Mutating a minibinder against a pentapeptide repeat protein

An aspartate flanked by a valine and a leucine was the most distinctive residue of this site, offering a charge beside a hydrophobic patch. It lay in the loops of the target, a pentapeptide repeat-containing protein from Azospirillaceae. All structures and binding outcomes here were computer predictions, not measurements.

Target sequence: MGGDGGREGARADLSSLDLSGVDLAGANLSAALLHCACLRKASLVGTSLPMADLSLADLRDADLSRADLRGASLERATLNGAQLVRADLGPVLIQSSTGRLWSANLHRARLDGANLTGAMLKRAVLSQSSLVGAVLKDAELSDAKMAGADLRDVDLAEADLDGADLADAVGMVH

Starting minibinder: NKEKKQKILNKMLAKFIKQQNSGSQGGSLTKFAEFLKELAKMSADKRKKAFEDFAKTIGIPSEDFEDLLEKLNKED

The predicted pose of the binder on its target:
């Protein structure tokens, strides 16, 4: 054991870096610290980002299609115009003995005009987020927390909203 | 030319990340990203030696990055 020198448990720290336009498609960035990073127009297609900290990151026009974002924090991130087609923003099982789940956190995130077609958002926290003009066609939003979200002009065709909390959401009719 | 330098540095970072077969090596990636900031501040004549020395400390072949280093130097 002992002498191998491996780096166990350390999270990659890419916080506050200018990563505009970077091609990280398919990369493994599990649990990475990307707090306040600039990722405008980055390719993150199929990138592994479970439990990553993307809070306050600038992801405008980034491509996160098919990214694994389970349990990630995107709190106050800017994702205006981002592509999140079939991205996985579902929960992570963090304690198998209790079944405890850790939800993706998009509280106060800005997603205006984002394409979330087919995105998996079960239990995601979208409270007070802005989704004006976003596409949520076929999105899986069961049990999502969407209190206070701005949903004006959102395309919700075929979305699953079973159990979603839409208290005080703006732009919902019927 | 600051945008062009940043794009080259981002290609170097992406190349490093994709070369790591065993998944994320958080400490090495952090060190590489921090080194790239210092590399950008160096004069062009110092970058090759500095990269070679750094690459030895984290166990990667510096040869794989020579093309990108030349492009970075071109933007000085």
């Amino acid at each position: 054991m002992g002498g191998d020198g491996g780096r166990e448990g350390a999270r990659a720290d890419l916080s506050s870096l200018d990563l505009s336009g970077v091609d990280l498609a398919g990369a493994n960035l599990s649990a990475a610290l990307l707090h306040c990073a600039c990722l405008r127009k980055a390719s993150l297609v199929g990138t592994s980002l479970p439990m990553a900290d993307l809070s306050l990151a600038d992801l405008r026009d980034a491509d996160l299609s098919r990214a694994d974002l389970r349990g990630a924090s995107l709190e106050r991130a800017t994702l205006n115009g981002a592509q999140l087609v079939r991205a996985d923003l579902g929960p992570v099982l963090i304690q198998s003995s209790t079944g405890r789940l850790w939800s993706a956190n998009l509280h106060r995130a800005r997603l205006d005009g984002a394409n979330l077609t087919g995105a998996m958002l079960k239990r995601a926290v979208l409270s007070q987020s802005s989704l004006v003009g976003a596409v949520l066609k076929d999105a899986e939003l069961s049990d999502a927390k969407m209190a206070g979200a701005d949903l004006r002009d959102v395309d919700l065709a075929e979305a699953d909203l079973d159990g979603a909390d839409l208290a005080d959401a703006v732009g919902m009719v019927h | 030319n600051k945008e062009k330098k940043q794009k080259i540095l981002n290609k170097m970072l992406a190349k490093f990340i994709k070369q790591q077969n065993s998944g994320s090596q958080g400490g090495s990636l952090t060190k590489f990203a921090e080194f790239l900031k210092e590399l950008a501040k160096m004069s062009a004549d110092k970058r090759k030696k500095a990269f070679e020395d750094f690459a030895k400390t984290i166990g990667i072949p510096s040869e794989d990055f020579e093309d990108l280093l030349e492009k970075l130097n071109k933007e000085d």

That aspartate, target D23, formed a salt bridge with binder K18, which also hydrogen bonded to its backbone and lay against target L24. Elsewhere on the binder's first helix, Q6 hydrogen bonded to the backbone of target D18, N10 did the same with target S20 while touching target L19 and V22, and I17 rested on target L24. From the second helix, binder L29 covered target A12 and L14, and binder T30 bonded to the backbone of target D13.

Each variant carried one binder mutation made on the working design, the best sequence so far, which at first was the starting binder.

With K31→L present, the binder's predicted hold on the target loosened sharply. K31, on the second helix, had no consistent target contact, yet the leucine variant could not be placed reliably. The contacts did not explain this.

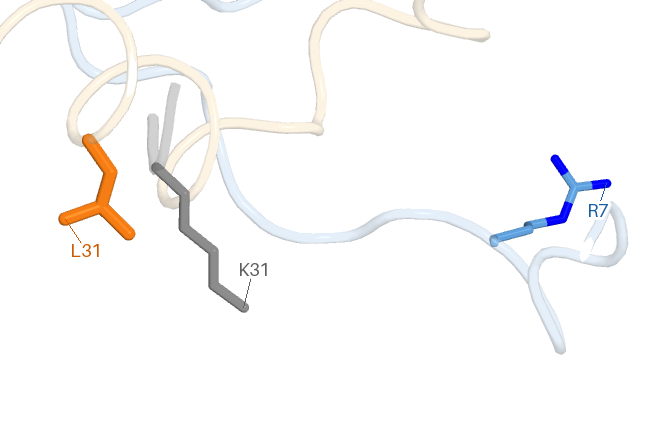
K31→L near target R7, with the old side chain in gray, the new one in orange and the target in blue. These views use one predicted model apiece and draw its polar contacts as dashes; the text follows the consensus of the predictions, so the two can differ.

With L13→Y in place, the binder was predicted to fall far short of the working design. This first-helix leucine had only grazed target L14 and L19, and tyrosine gave no trustworthy binding arrangement. Its bulky ring may not have fitted beside those leucines.

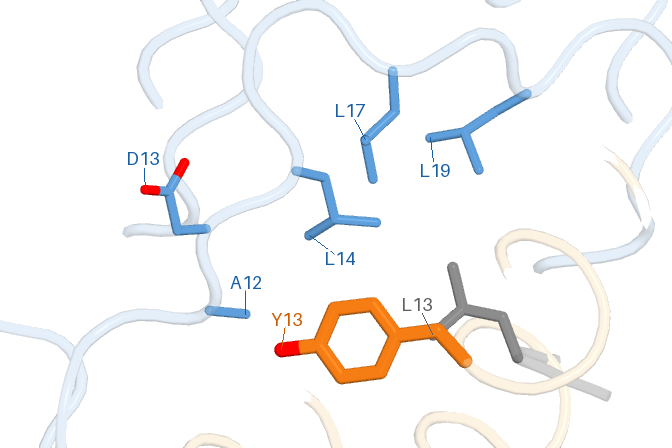
L13→Y with target A12, D13, L14, L17 and L19.

Predicted affinity for the L29→E variant went down. Glutamate still touched target A12 and gained a salt bridge with target R7, but gave up target L14. Binder A14 settled against target L24, while binder Q6, N10 and K18 lost their hydrogen bonds to the target backbone. A new charge pair was apparently poor compensation.

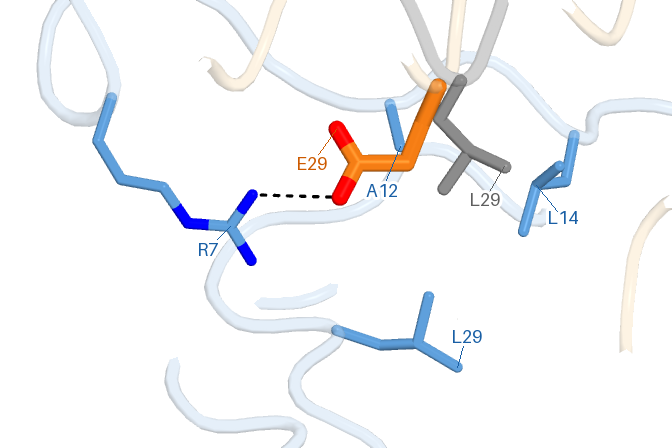
Binder L29→E with target R7, A12, L14 and L29.

Once Q6→L was introduced, the modelled grip became much weaker. Glutamine had leaned on target D18 and bonded to its backbone, whereas leucine left no dependable model of the complex. Leucine's side chain cannot hydrogen bond, which suggested that the amide mattered.

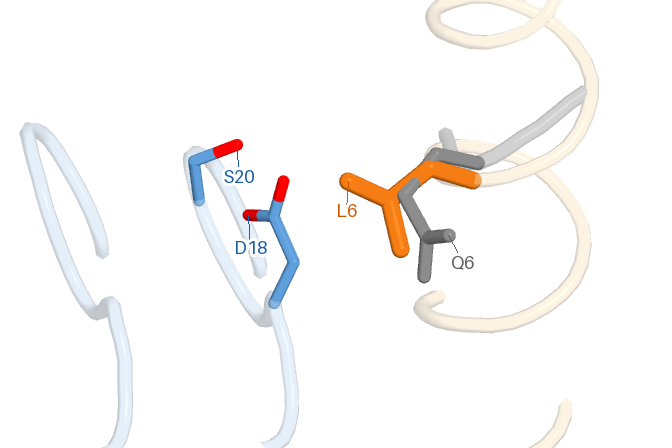
Q6→L with target D18 and S20.

Carrying Q6→S, the binder underperformed the working design in the prediction. Serine only brushed target D18, and the bonds from binder N10, K18 and T30 to the target backbone disappeared too. The position seemed to need reach as well as polarity.

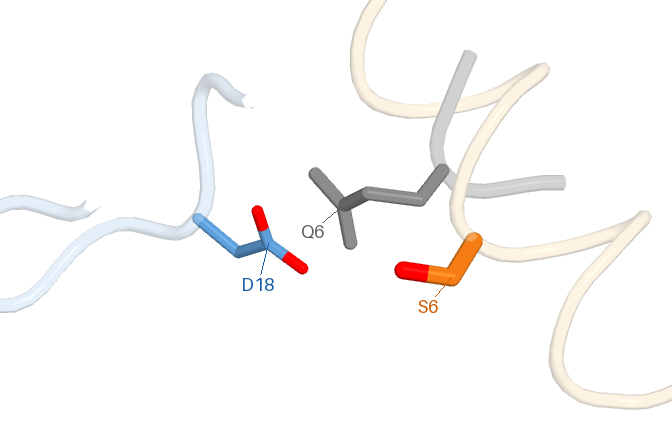
Q6→S with target D18.

Computed affinity fell for S24→D. This serine, in a binder loop, had skimmed target A12 and N28, while aspartate made no lasting contact. The hydrogen bond from binder K18 moved from the backbone of target D23 to that of A25, so the altered loop may have nudged the first helix.

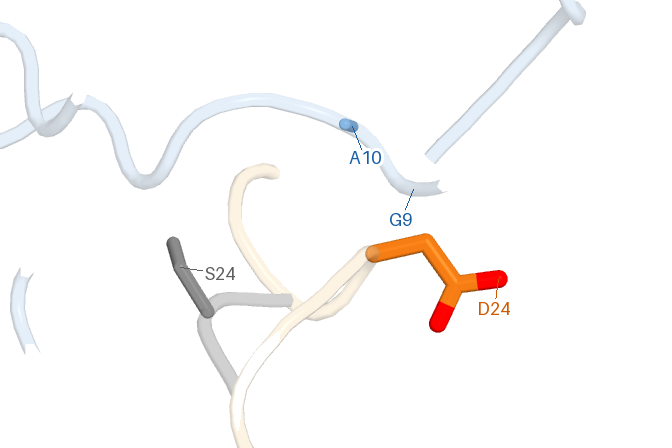
S24→D with target G9 and A10, the old binder overlaid on the new pose.

With S24→I, the predicted hold also loosened. Isoleucine made fuller contact with target A12, but binder Q6 left target D18 and binder K18 lost its bond to the target D23 backbone. Since both replacements fared worse, the loop probably suited a small, neutral residue here.

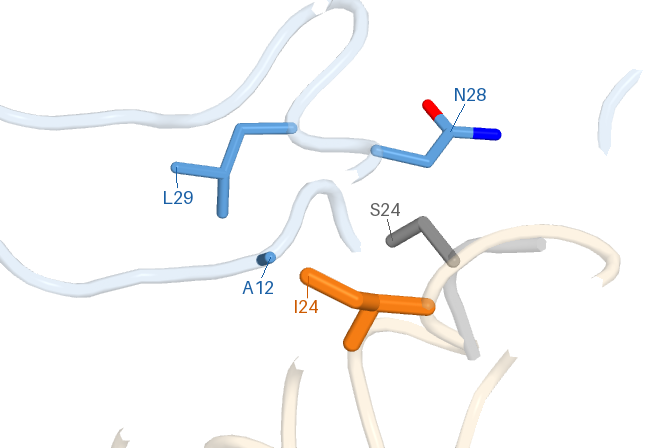
S24→I with target A12, N28 and L29.

With G27→I in place, the binder was predicted to trail the working design. The second-helix glycine had scarcely reached target A10, and isoleucine sat against it. That did not account for the drop, though the backbone may have needed glycine's freedom.

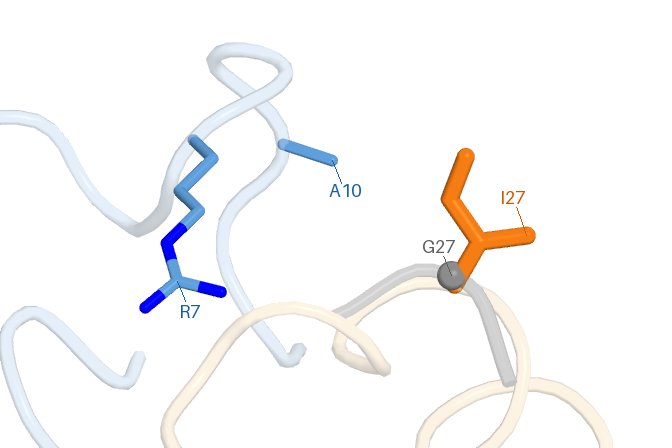
G27→I with target R7 and A10.

Expected affinity for the A33→L variant declined. The second-helix alanine had lightly touched target L14 and L17, while leucine grazed target D13. Binder L13 gained packing against target L14, and binder A14 against target V22 and L24, but binder Q6 left target D18 and binder N10 lost its bond to target S20. The bulk seemed to reseat the binder at the expense of hydrogen bonds.

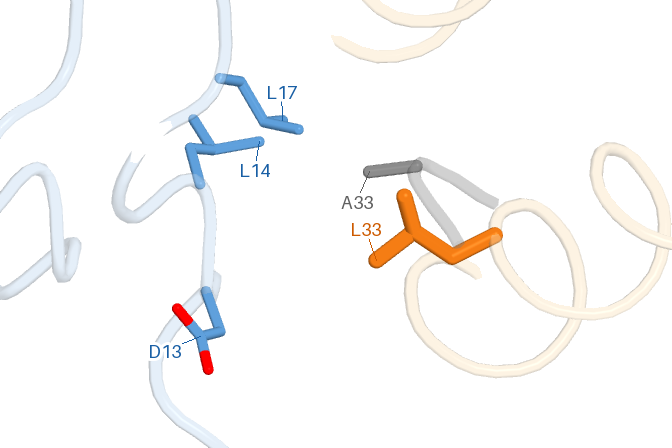
A33→L with target D13, L14 and L17.

When A14→I was present, the computed hold slackened greatly. The first-helix alanine had sat just within reach of target V22, D23 and L24, and with isoleucine no convincing complex emerged. A branched side chain was probably too large for the gap.

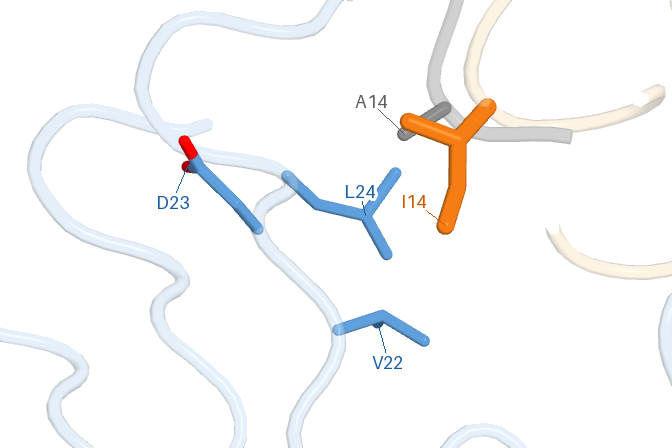
A14→I with target V22, D23 and L24.

With S28→Y, the binder came out below the working design in predicted binding. Neither residue at this second-helix position kept in contact with the target, so the effect looked indirect. Binder L13 and A33 gained packing against target L19 and L17 respectively, while binder Q6 lost target D18 and binder N10 lost target L19.

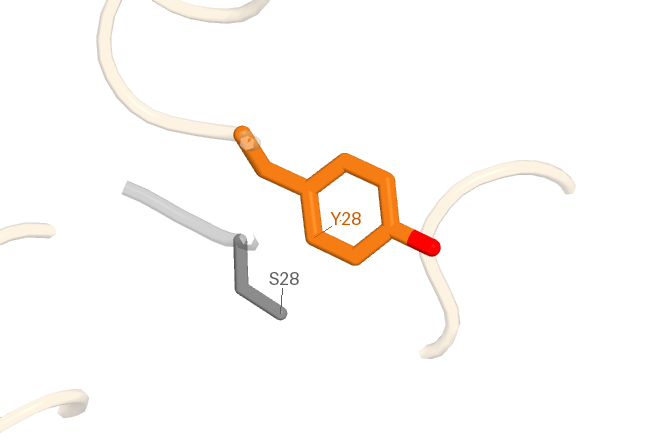
S28→Y, with no target residue close enough to draw.

Predicted affinity for the K18→P variant dropped steeply. Lysine had supplied the salt bridge and backbone bond to target D23, plus contact with target L24, and the proline variant had no reliable placement. Proline is uncharged and tends to break helices, so lost contacts or a distorted helix could have been responsible.

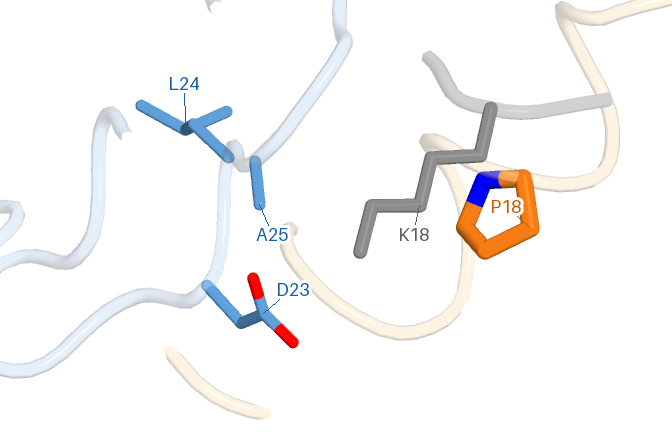
K18→P with target D23, L24 and A25.

Given A14→G, the modelled hold weakened. Glycine stayed marginally in touch with target V22 and D23 but not L24, and binder K18 lost its bond to the target D23 backbone. Alanine was probably small enough to fit while steadying the helix better than glycine.

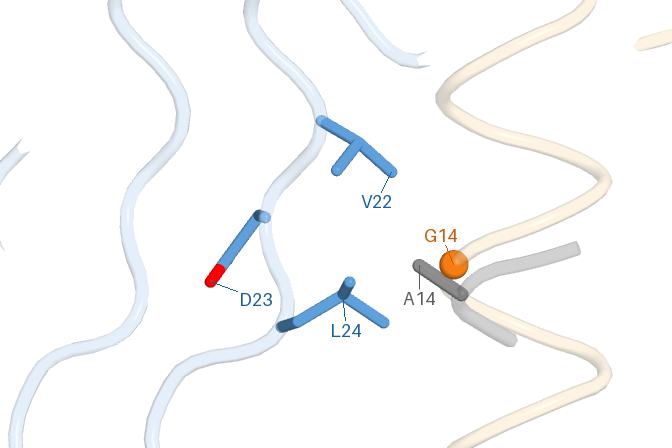
A14→G with target V22, D23 and L24.

With L13→R in place, the binder was predicted to underperform the working design. Where leucine had brushed target L14 and L19, arginine lay against target L14 and L17, and the binder shifted. Binder A14 and I17 gained packing against target L24 and L14 respectively, but binder Q6 left target D18 and binder N10 lost its bond to target S20. As with tyrosine, a larger side chain seemed hard to accommodate.

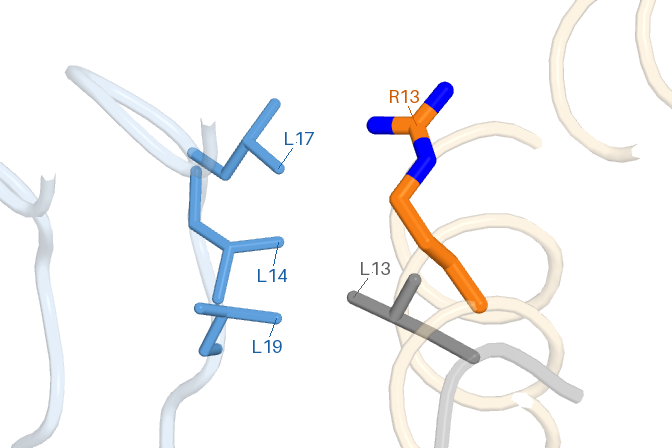
L13→R with target L14, L17 and L19.

Predicted affinity for the E34→Q variant went up. Neither side chain at this second-helix position touched the target consistently, so the contacts offered no explanation. Removing a negative charge may have eased repulsion from this acidic site. This variant became the working design.

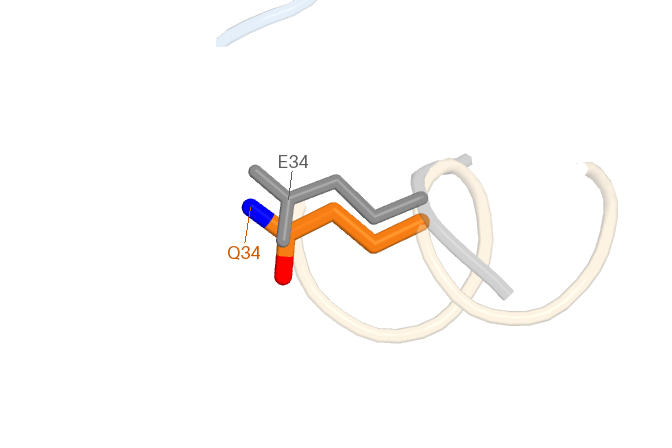
E34→Q, with no target residue close enough to draw.

With A14→G added on top of E34→Q, the predicted hold loosened greatly. Glycine grazed target V22, D23 and L24 as alanine had, but binder K18 again lost its backbone bond to target D23, and binder I17 lost a contact with target L29. A more flexible first helix would fit both glycine results.

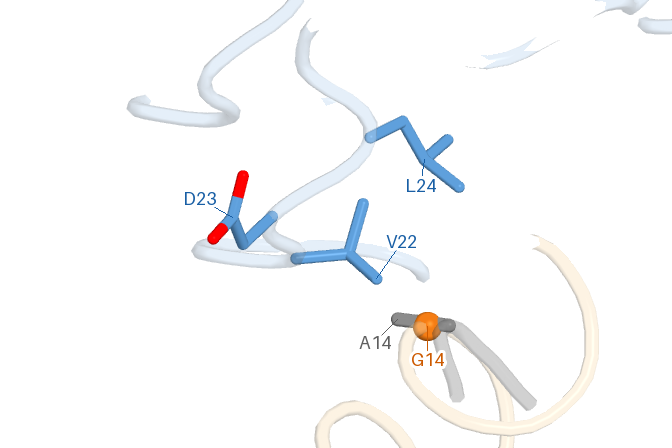
A14→G beside target V22, D23 and L24.

With T57→K in place, the binder roughly matched the working design in predicted binding. Neither residue at this third-helix position engaged the target in any sustained way, which probably explained the tolerance. The mutation was not carried forward.

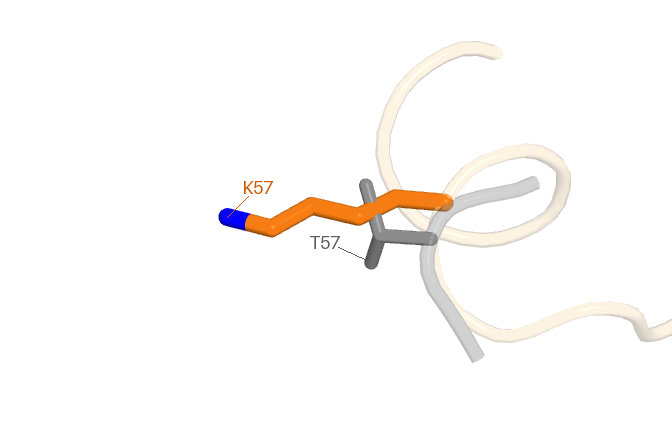
T57→K, with no target residue close enough to draw.

Predicted affinity for the L29→I variant rose sharply. Isoleucine covered target A12 and L14 as leucine had, and binder T30 now packed against target D13. Unlike glutamate, isoleucine kept the position hydrophobic, and its branching nearer the backbone may have seated the second helix more snugly. The mutation was kept.

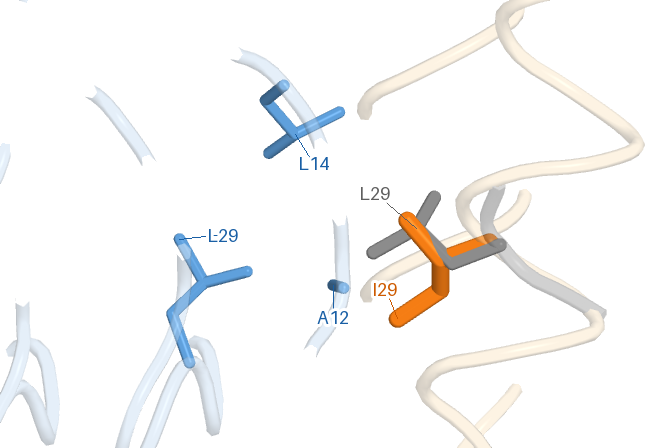
Binder L29→I with target A12, L14 and L29.

The best design combined E34→Q and L29→I. It had a confidently modelled interface and was predicted to bind far better than the start.

Final binder: NKEKKQKILNKMLAKFIKQQNSGSQGGSITKFAQFLKELAKMSADKRKKAFEDFAKTIGIPSEDFEDLLEKLNKED

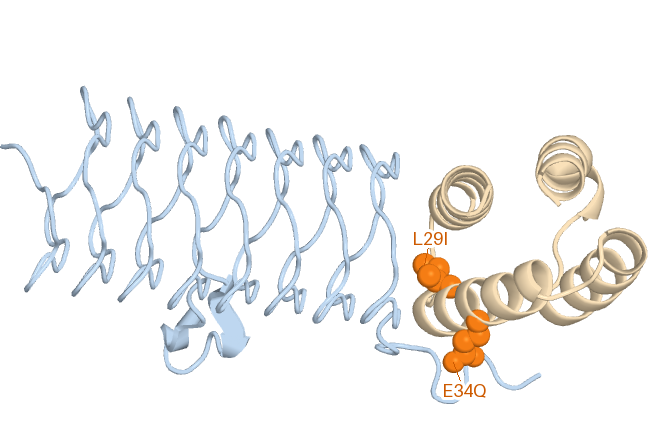
The final complex, with the target in pale blue, the binder in pale orange and the changed side chains as orange spheres.

The predictions favored polar side chains that reached the target's backbone: binder Q6 to target D18, binder N10 to target D18 and S20, binder T30 to target D13, and binder K18 to target D23, where it also formed a salt bridge. Alongside these they favored aliphatic packing, with binder I17 on target L24 and L29, and binder I29 on target A12 and L14. They preferred alanine at binder position 14 and glutamine over glutamate at 34. They disfavored extra bulk at binder positions 13, 14, 24, 27, 28 and 33, leucine or serine at 6, glycine at 14, proline at 18, glutamate at 29, leucine at 31, and new contacts gained at the cost of the hydrogen bonds to the target's backbone.